Shaping a minibinder against a cytosolic protein from Bacillales

A phenylalanine projects from a strand of the target, a cytosolic protein from Bacillales or possibly one domain of it. The surrounding site mixes valines and tyrosines with charged side chains, and a 63-residue minibinder lays two helices across it. All the structures and effects on binding described here come from computational prediction, not from experiment.

Target sequence: MSLLRTITGIWKSHEETSEKPKLEGLNTRYYKKSREAMIDYVHKIVNNNKLPNWKVSSVDEERGEIVLEKKGVSSSVMVITVFKITPIKSAVDIYSSKQGSFGDLGSSYKNILEFFKALHTEVQPEDQR

Starting binder: DDEKEQIELYKSRLEIAADLLQEIAQALKNGAGPNDPRVIIYARIVRRYLRAAREFLKRLAAQ

A model of the two together, with the target as the first chain:
């Protein structure tokens, strides 16, 4: 842990969703859609250029994970995790980071908001606003 | 109803945390260093889900 913190953690910027976030807009989102439908919506917003700066880097269907990387900057990453709650209800969490020089904290936050804005053009969360 | 759905959500988060620990272990076994971004990212996700589960259990215990 200390080696990781020493070399990368000091200058690394990241944000993540949670149930009771300190920053507005970072709440875990809930949807009345299957896990599979939500994964398809994530692919759709990337393929339809709703997230033009991002590409799918990897997918793990079994754990519901889609990794997005920013085009031209492989150090900017969002890990999208889609949870099955019931066959017709899902939740979405995002971990967002940018590695490199200092001052990236606002980017990781803005990237999460950008993702949800794009996703919500295709599907509405149970919570409004 | 909501409590059952929350239990399922936190169970799923813990299952993912366990899977990510295996991913970290495999990456290290394959020669990744502790500074590998995948190791760091997954470790942070694991830590967050463990912390969240602890907070959830505290709320249940307060009932």
């Amino acid at each position: 842990m200390s080696l990781l913190r020493t070399i990368t953690g000091i200058w690394k910027s990241h944000e993540e969703t949670s149930e009771k976030p300190k920053l507005e807009g970072l709440n875990t989102r809930y949807y009345k859609k299957s896990r599979e439908a939500m994964i398809d919506y994530v692919h759709k917003i990337v393929n339809n250029n709703k997230l033009p700066n991002w590409k799918v880097s990897s997918v793990d269907e079994e754990r519901g994970e889609i990794v997005l990387e920013k085009k031209g900057v492989s150090s900017s990453v969002m890990v999208i995790t889609v949870f099955k709650i019931t066959p017709i209800k899902s939740a979405v969490d995002i971990y967002s980071s940018k590695q490199g020089s200092f001052g990236d904290l606002g980017s990781s936050y803005k990237n999460i908001l950008e993702f949800f804005k794009a996703l919500h053009t295709e599907v509405q969360p149970e919570d409004q606003r | 109803d909501d409590e059952k759905e929350q239990i399922e959500l936190y169970k799923s988060r813990l299952e993912i945390a366990a899977d990510l620990l295996q991913e970290i272990a495999q990456a290290l076994k394959n020669g990744a260093g502790p500074n590998d971004p995948r190791v760091i990212i997954y470790a942070r996700i694991v830590r967050r889900y463990l912390r969240a589960a602890r907070e959830f259990l505290k709320r249940l215990a307060a009932q």

That phenylalanine is target F83. The binder's first helix meets it with L9, S12, R13 and I16. The second adds Y49 and sets I41, R44 and I45 against target Y95. Each step mutates the running best, initially this starting design.

Step 1 changes the binder from R to A at position 13, I to R at position 45 and Y to E at position 49. The variant ranks far lower. With no reliable binding pose, only the old contacts offer clues. Binder R13 forms salt bridges with target E19 and D93, I45 rests on target V79 and Y95, and Y49 hydrogen bonds to target D93. The mutations plausibly remove a complementary charge, put a charge on a nonpolar patch and bring acid close to acid.

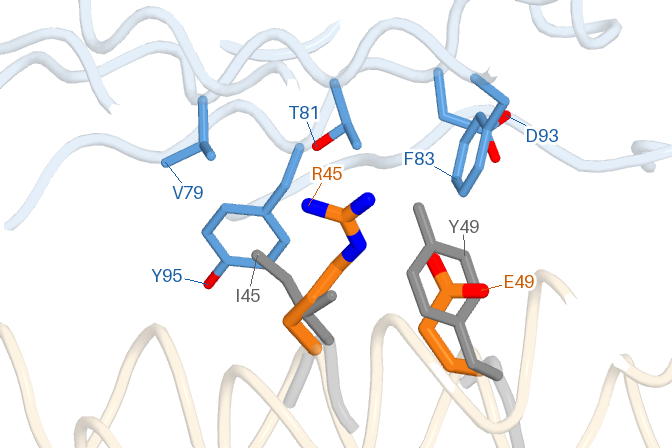
I to R at position 45 and Y to E at position 49 are overlaid on the earlier pose, with old side chains gray, new ones orange and target residues, including V79, F83, D93 and Y95, blue. Here and below, any dashes link polar atoms that lie close in one sampled model; the description keeps to bonds found in a majority of the models.

Step 2 makes R to K at position 13, D to N at position 19 and I to L at position 41. By the model, this design is much less likely to bind, and its placement is uncertain. Lysine keeps the charge of binder R13 but may not reproduce its reach across target E19, T28 and D93. Asparagine cannot keep the salt bridge from binder D19 to target R63, and leucine presents a different shape to target Y95. Conservative mutations can evidently be costly in combination.

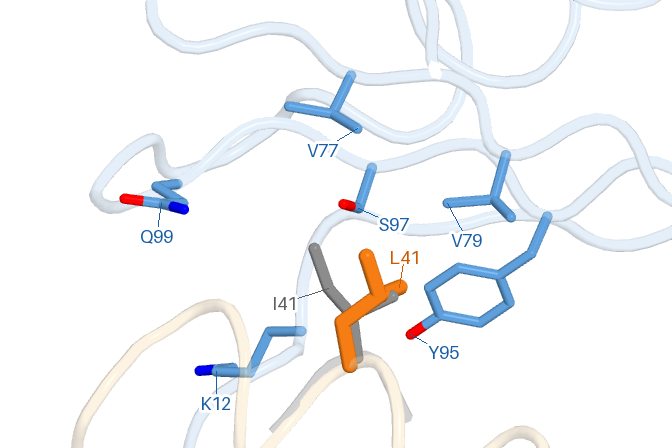
I to L at position 41 is shown with target V77, V79 and Y95.

Step 3 combines R to T at position 13, P to L at position 34 and Y to R at position 42, which are predicted to destabilize the complex severely. No dependable pose emerges. Binder Y42 hydrogen bonds to target R63 and E65, so an arginine there could meet repulsion from R63. Loop residue P34 of the binder has no stable target contact, but neither its replacement nor that of R13 can be excluded as a cause.

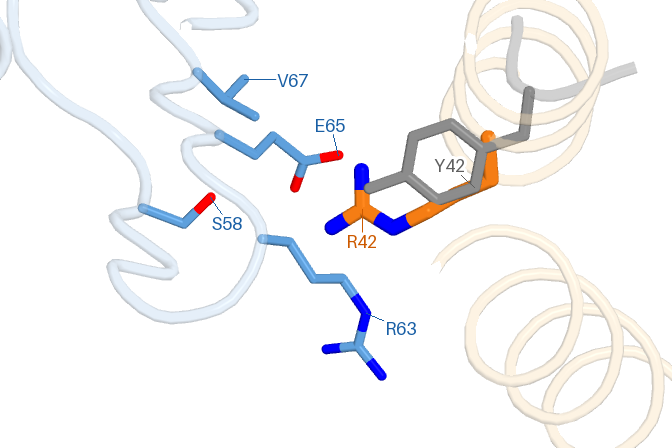
Y to R at position 42 is shown with target R63 and E65.

In step 4, the mutations are P to N at position 37, R to Y at position 48 and Y to K at position 49. They are predicted to weaken binding greatly. New contacts do form: binder N37 hydrogen bonds to target Q99, Y48 does so to target H14, and K49 pairs with target D93. However, position 49 leaves target F83, as does binder S12, and the salt bridges from binder R48 to target E16 and from D19 to target R63 disappear. The new polar contacts apparently cannot repay these losses.

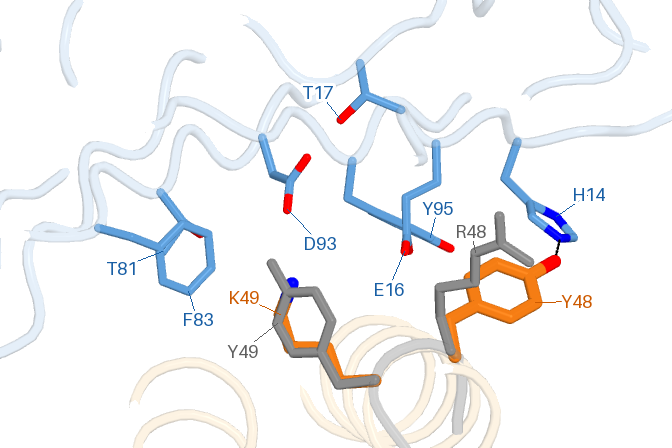
R to Y at position 48 and Y to K at position 49 appear with target H14, E16, F83 and D93.

Step 5 introduces R to F at position 13, N to L at position 35 and R to V at position 47. The result ranks far lower and cannot be placed with confidence. Of the replaced binder residues, only R13 consistently touches the target, making its loss the likeliest cause. Phenylalanine might lie against target F83, but it offers no charge to the nearby acids.

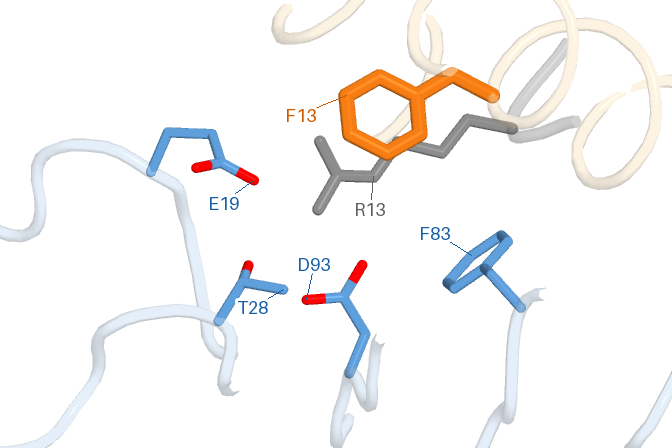
R to F at position 13 is overlaid on the earlier pose with target E19, T28, F83 and D93.

Step 6 tries Q to N at position 6, L to V at position 9 and I to E at position 41. Binding becomes much less likely by the model, which settles on no trustworthy pose. Binder Q6 only grazes target Y30, whereas L9 fits against target Y30 and F83, a span valine may not fill. Glutamate at position 41 would also put a charge where isoleucine covers target Y95.

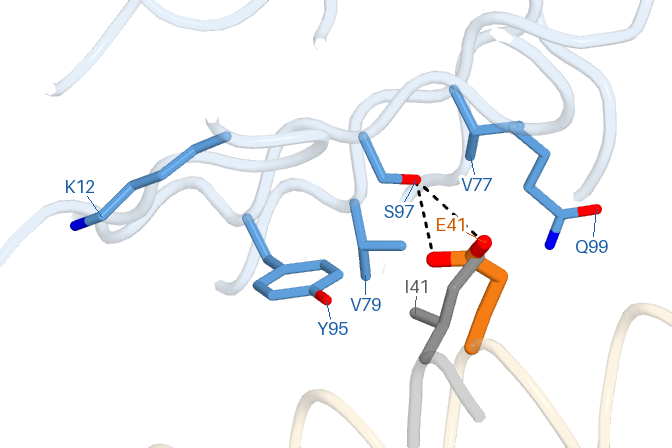
I to E at position 41 is shown with target V77, V79 and Y95.

Step 7 makes D to E at position 2, Q to M at position 6 and R to N at position 48. This design ranks higher and becomes the running best, carrying all three mutations forward. Binder N48 stays against target E16, replacing the salt bridge with a hydrogen bond. Binder E2 brushes target R129, M6 lightly touches target E19, Y30 and R129, and the unchanged E5 gains a salt bridge to target R129. The start of the first helix may be better seated, though no single mutation can take the credit.

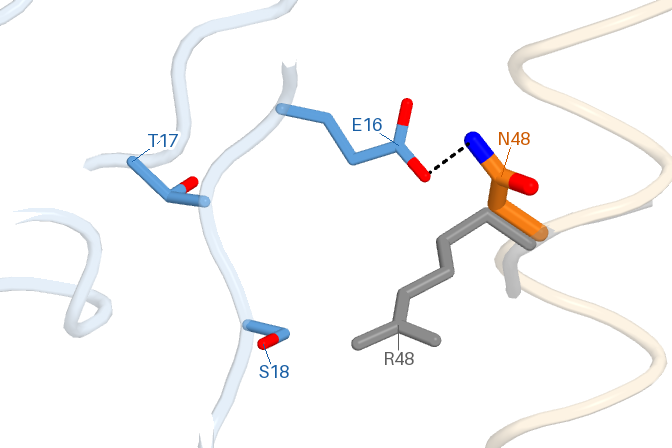
R to N at position 48 appears with target E16, T17 and S18.

Step 8 alters the second helix with I to T at position 41, R to N at position 44 and I to T at position 45. The set is predicted to destabilize the complex strongly. Binder N44 keeps a hydrogen bond to target Y95, but T41 loses the contact isoleucine now makes with target V77, and T45 leaves target V79 and scarcely reaches Y95. The hydrogen bond from binder Y49 to target D93 also goes. Threonine is probably too small and polar for this patch.

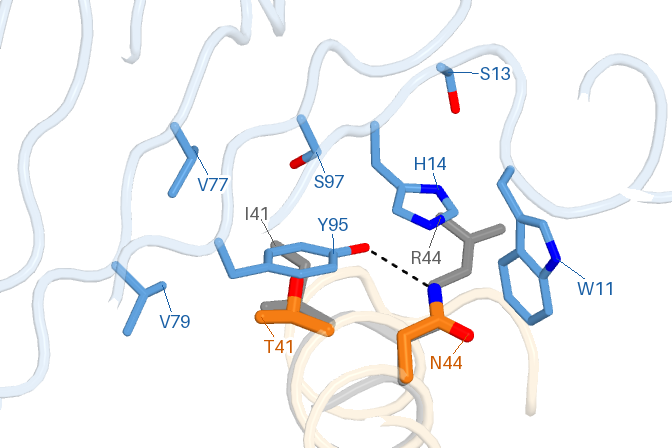
R to N at position 44 and I to T at position 41 are shown with target H14, V77 and Y95.

With S to N at position 12, Q to R at position 22 and R to N at position 44, step 9 ranks about level with the running best and is not kept. Binder N12 stays on target F83 and adds a hydrogen bond to the backbone of target K84, while position 22 still makes no lasting contact. Binder N44 trades target H14 for W11 and holds on to Y95. Its tolerance here points to the threonines as the problem in step 8.

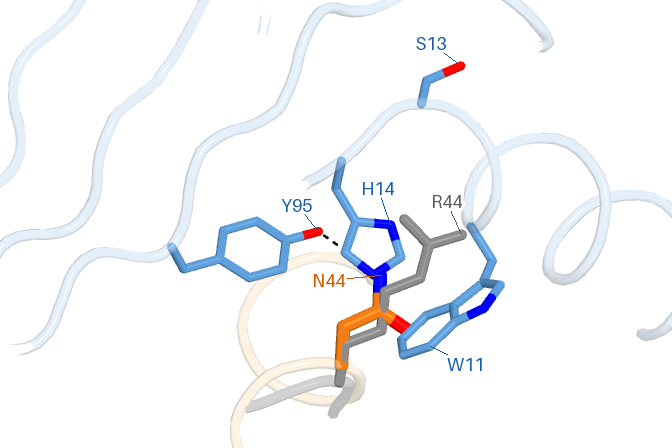
R to N at position 44 is shown with target W11, H14 and Y95.

Step 10 brings E to Q at position 5, L to E at position 20 and P to A at position 37, and binding is predicted to weaken sharply. Binder Q5 has only a hydrogen bond to target K89 in place of salt bridges to K89 and R129. Binder L20 lay against target R63, whereas E20 sits near the like-charged target E65. Binder A37 loosens contact with target Q99, and binder Y42 and Y49 lose hydrogen bonds to target R63 and D93, respectively. Poorer charge matching probably contributes.

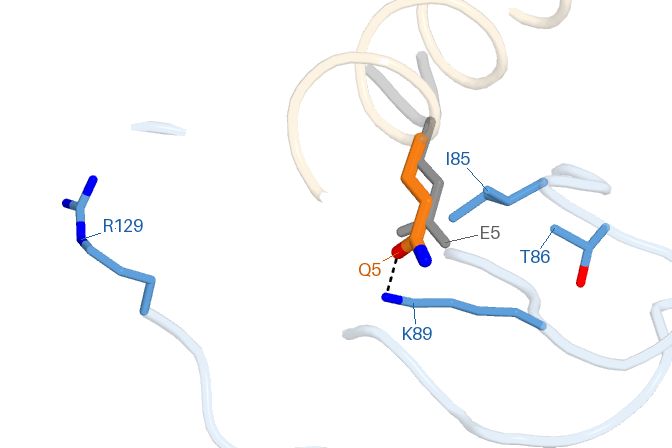
E to Q at position 5 appears with target I85, K89 and R129.

Step 11 substitutes E to Y at position 5, E to F at position 8 and L to T at position 20. The variant ranks far lower, with no reliable pose to inspect. Both binder glutamates lie against target I85, and E5 also pairs with target K89 and R129. Aromatic rings remove that charge and may be too bulky here.

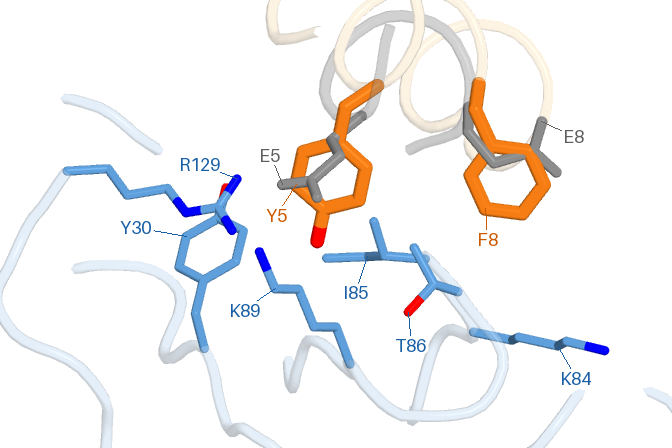
E to Y at position 5 and E to F at position 8 are overlaid on the earlier pose with target I85, K89 and R129.

Step 12 tests E to L at position 8, I to Y at position 41 and R to N at position 44. Predicted binding is essentially unchanged, and the running best stands. Binder L8 only skims target I85, and N44 again meets target W11 and Y95. Binder Y41 keeps target V77 and Y95 and adds V79, suggesting that this position has room for a ring.

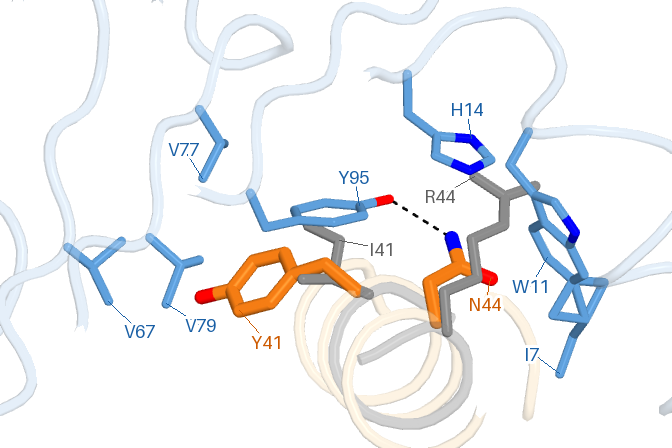
R to N at position 44 and I to Y at position 41 appear with target W11, V77, V79 and Y95.

Step 13 joins E to D at position 23, R to N at position 44 and R to E at position 59. Together they are predicted to strengthen binding, and all three enter the running best. The shorter binder D23 keeps the salt bridge to target R63 without sitting close to the acidic target D60. Binder E59 pairs with target K20, where arginine made no stable contact, and N44 retains target Y95. Elsewhere, binder L9 gains target A91 while L20 eases off target R63. Since N44 also appeared in steps without a gain, better charge matching is the likelier explanation.

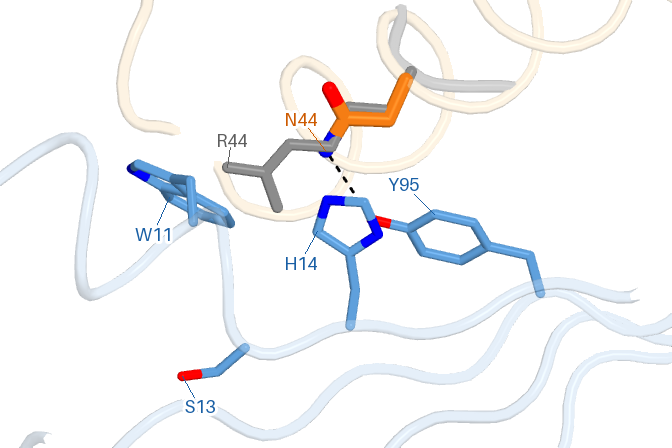
R to N at position 44 is shown with target W11, S13, H14 and Y95.

Step 14 makes P to L at position 37, I to T at position 45 and Y to F at position 49. The model finds this variant much less likely to bind. Binder L37 makes only glancing contacts, and T45 again withdraws from target V79. Binder F49 lies against target T81, F83 and D93 but lacks the hydroxyl that bonded to D93. Either loss could matter, as could the contacts shed by binder M6, L9 and S12.

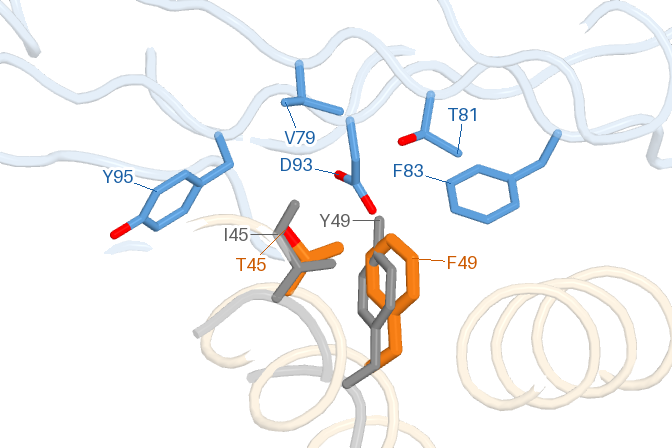
Y to F at position 49 and I to T at position 45 are shown with target V79, F83, D93 and Y95.

In step 15, E to I at position 2, E to K at position 5 and N to L at position 48 are predicted to destabilize the complex greatly. Binder I2 loses a light touch on target R129, while L48 keeps target E16 and adds Y95. The clearest suspect is binder K5, which still lies on target I85 but turns attraction to target K89 into likely repulsion.

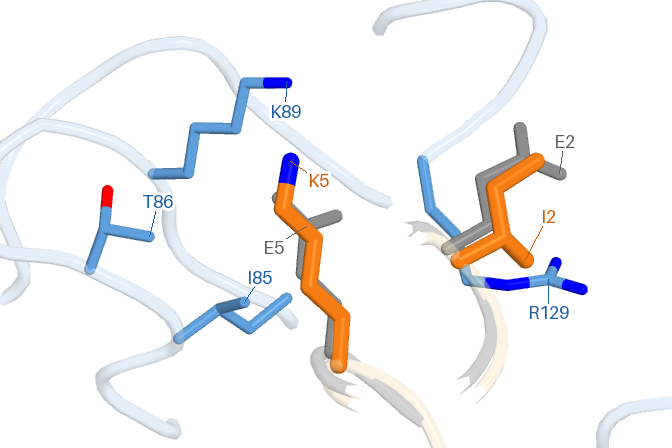
E to K at position 5 and E to I at position 2 appear with target I85, K89 and R129.

Step 16 combines E to V at position 5, L to Y at position 20 and I to Q at position 45. It ranks far lower. Binder Y20 leans on target R63 and hydrogen bonds to target E65, but V5 cannot pair with target K89, and Q45 loses target V79. Binder I41 also parts from target V77. These losses seem to outweigh what the tyrosine adds.

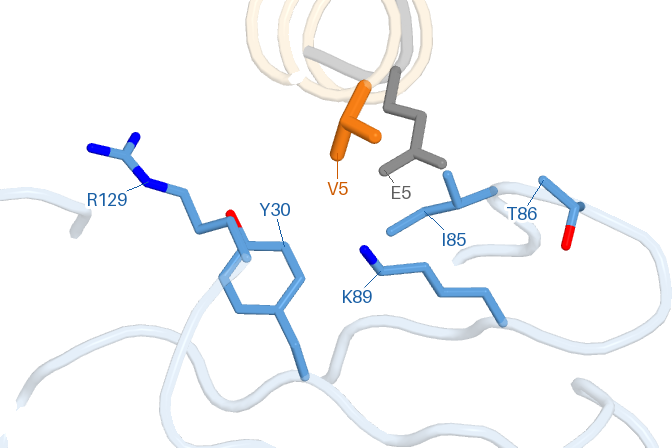
E to V at position 5 is shown with target I85, K89 and R129.

The overall best is the design from step 13, which ranks far higher than the start and has a confidently predicted interface. Its new residues are E2, M6 and N48 from step 7, and D23, N44 and E59 from step 13.

Final binder: DEEKEMIELYKSRLEIAADLLQDIAQALKNGAGPNDPRVIIYANIVRNYLRAAREFLKELAAQ

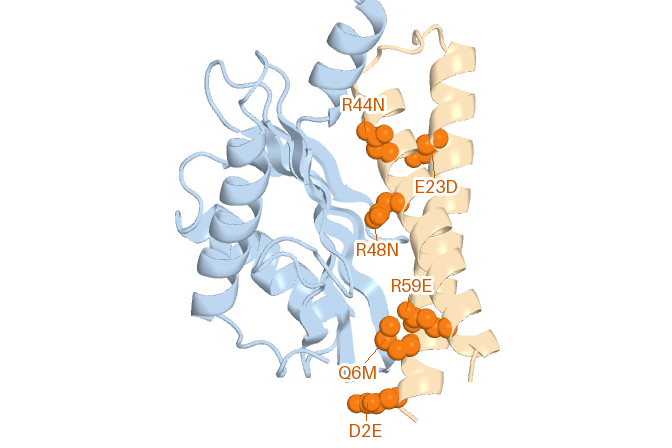
The whole final complex has the target in pale blue, the binder in pale orange and the side chains that differ from the start as orange spheres.

Because the mutations come in groups, the needs of each position are inferences. The predictions favor a binder that covers target F83 with L9, S12, I16 and Y49, and meets target V77, V79 and Y95 with substantial hydrophobic side chains: isoleucine at position 45, and isoleucine or perhaps tyrosine at 41. Arginine at 13 and tyrosine at 49 suit target D93, tyrosine at 42 suits target R63 and E65, and asparagine suffices at 44 and 48.

Around this core, the predictions favor acids at binder positions 5, 23 and 59, facing target K89, R63 and K20. They disfavor designs that replace binder R13 or Y49, put a polar or charged residue at 45, put threonine or glutamate at 41, remove the acid at 5, or bring a like charge up to target K89 or E65.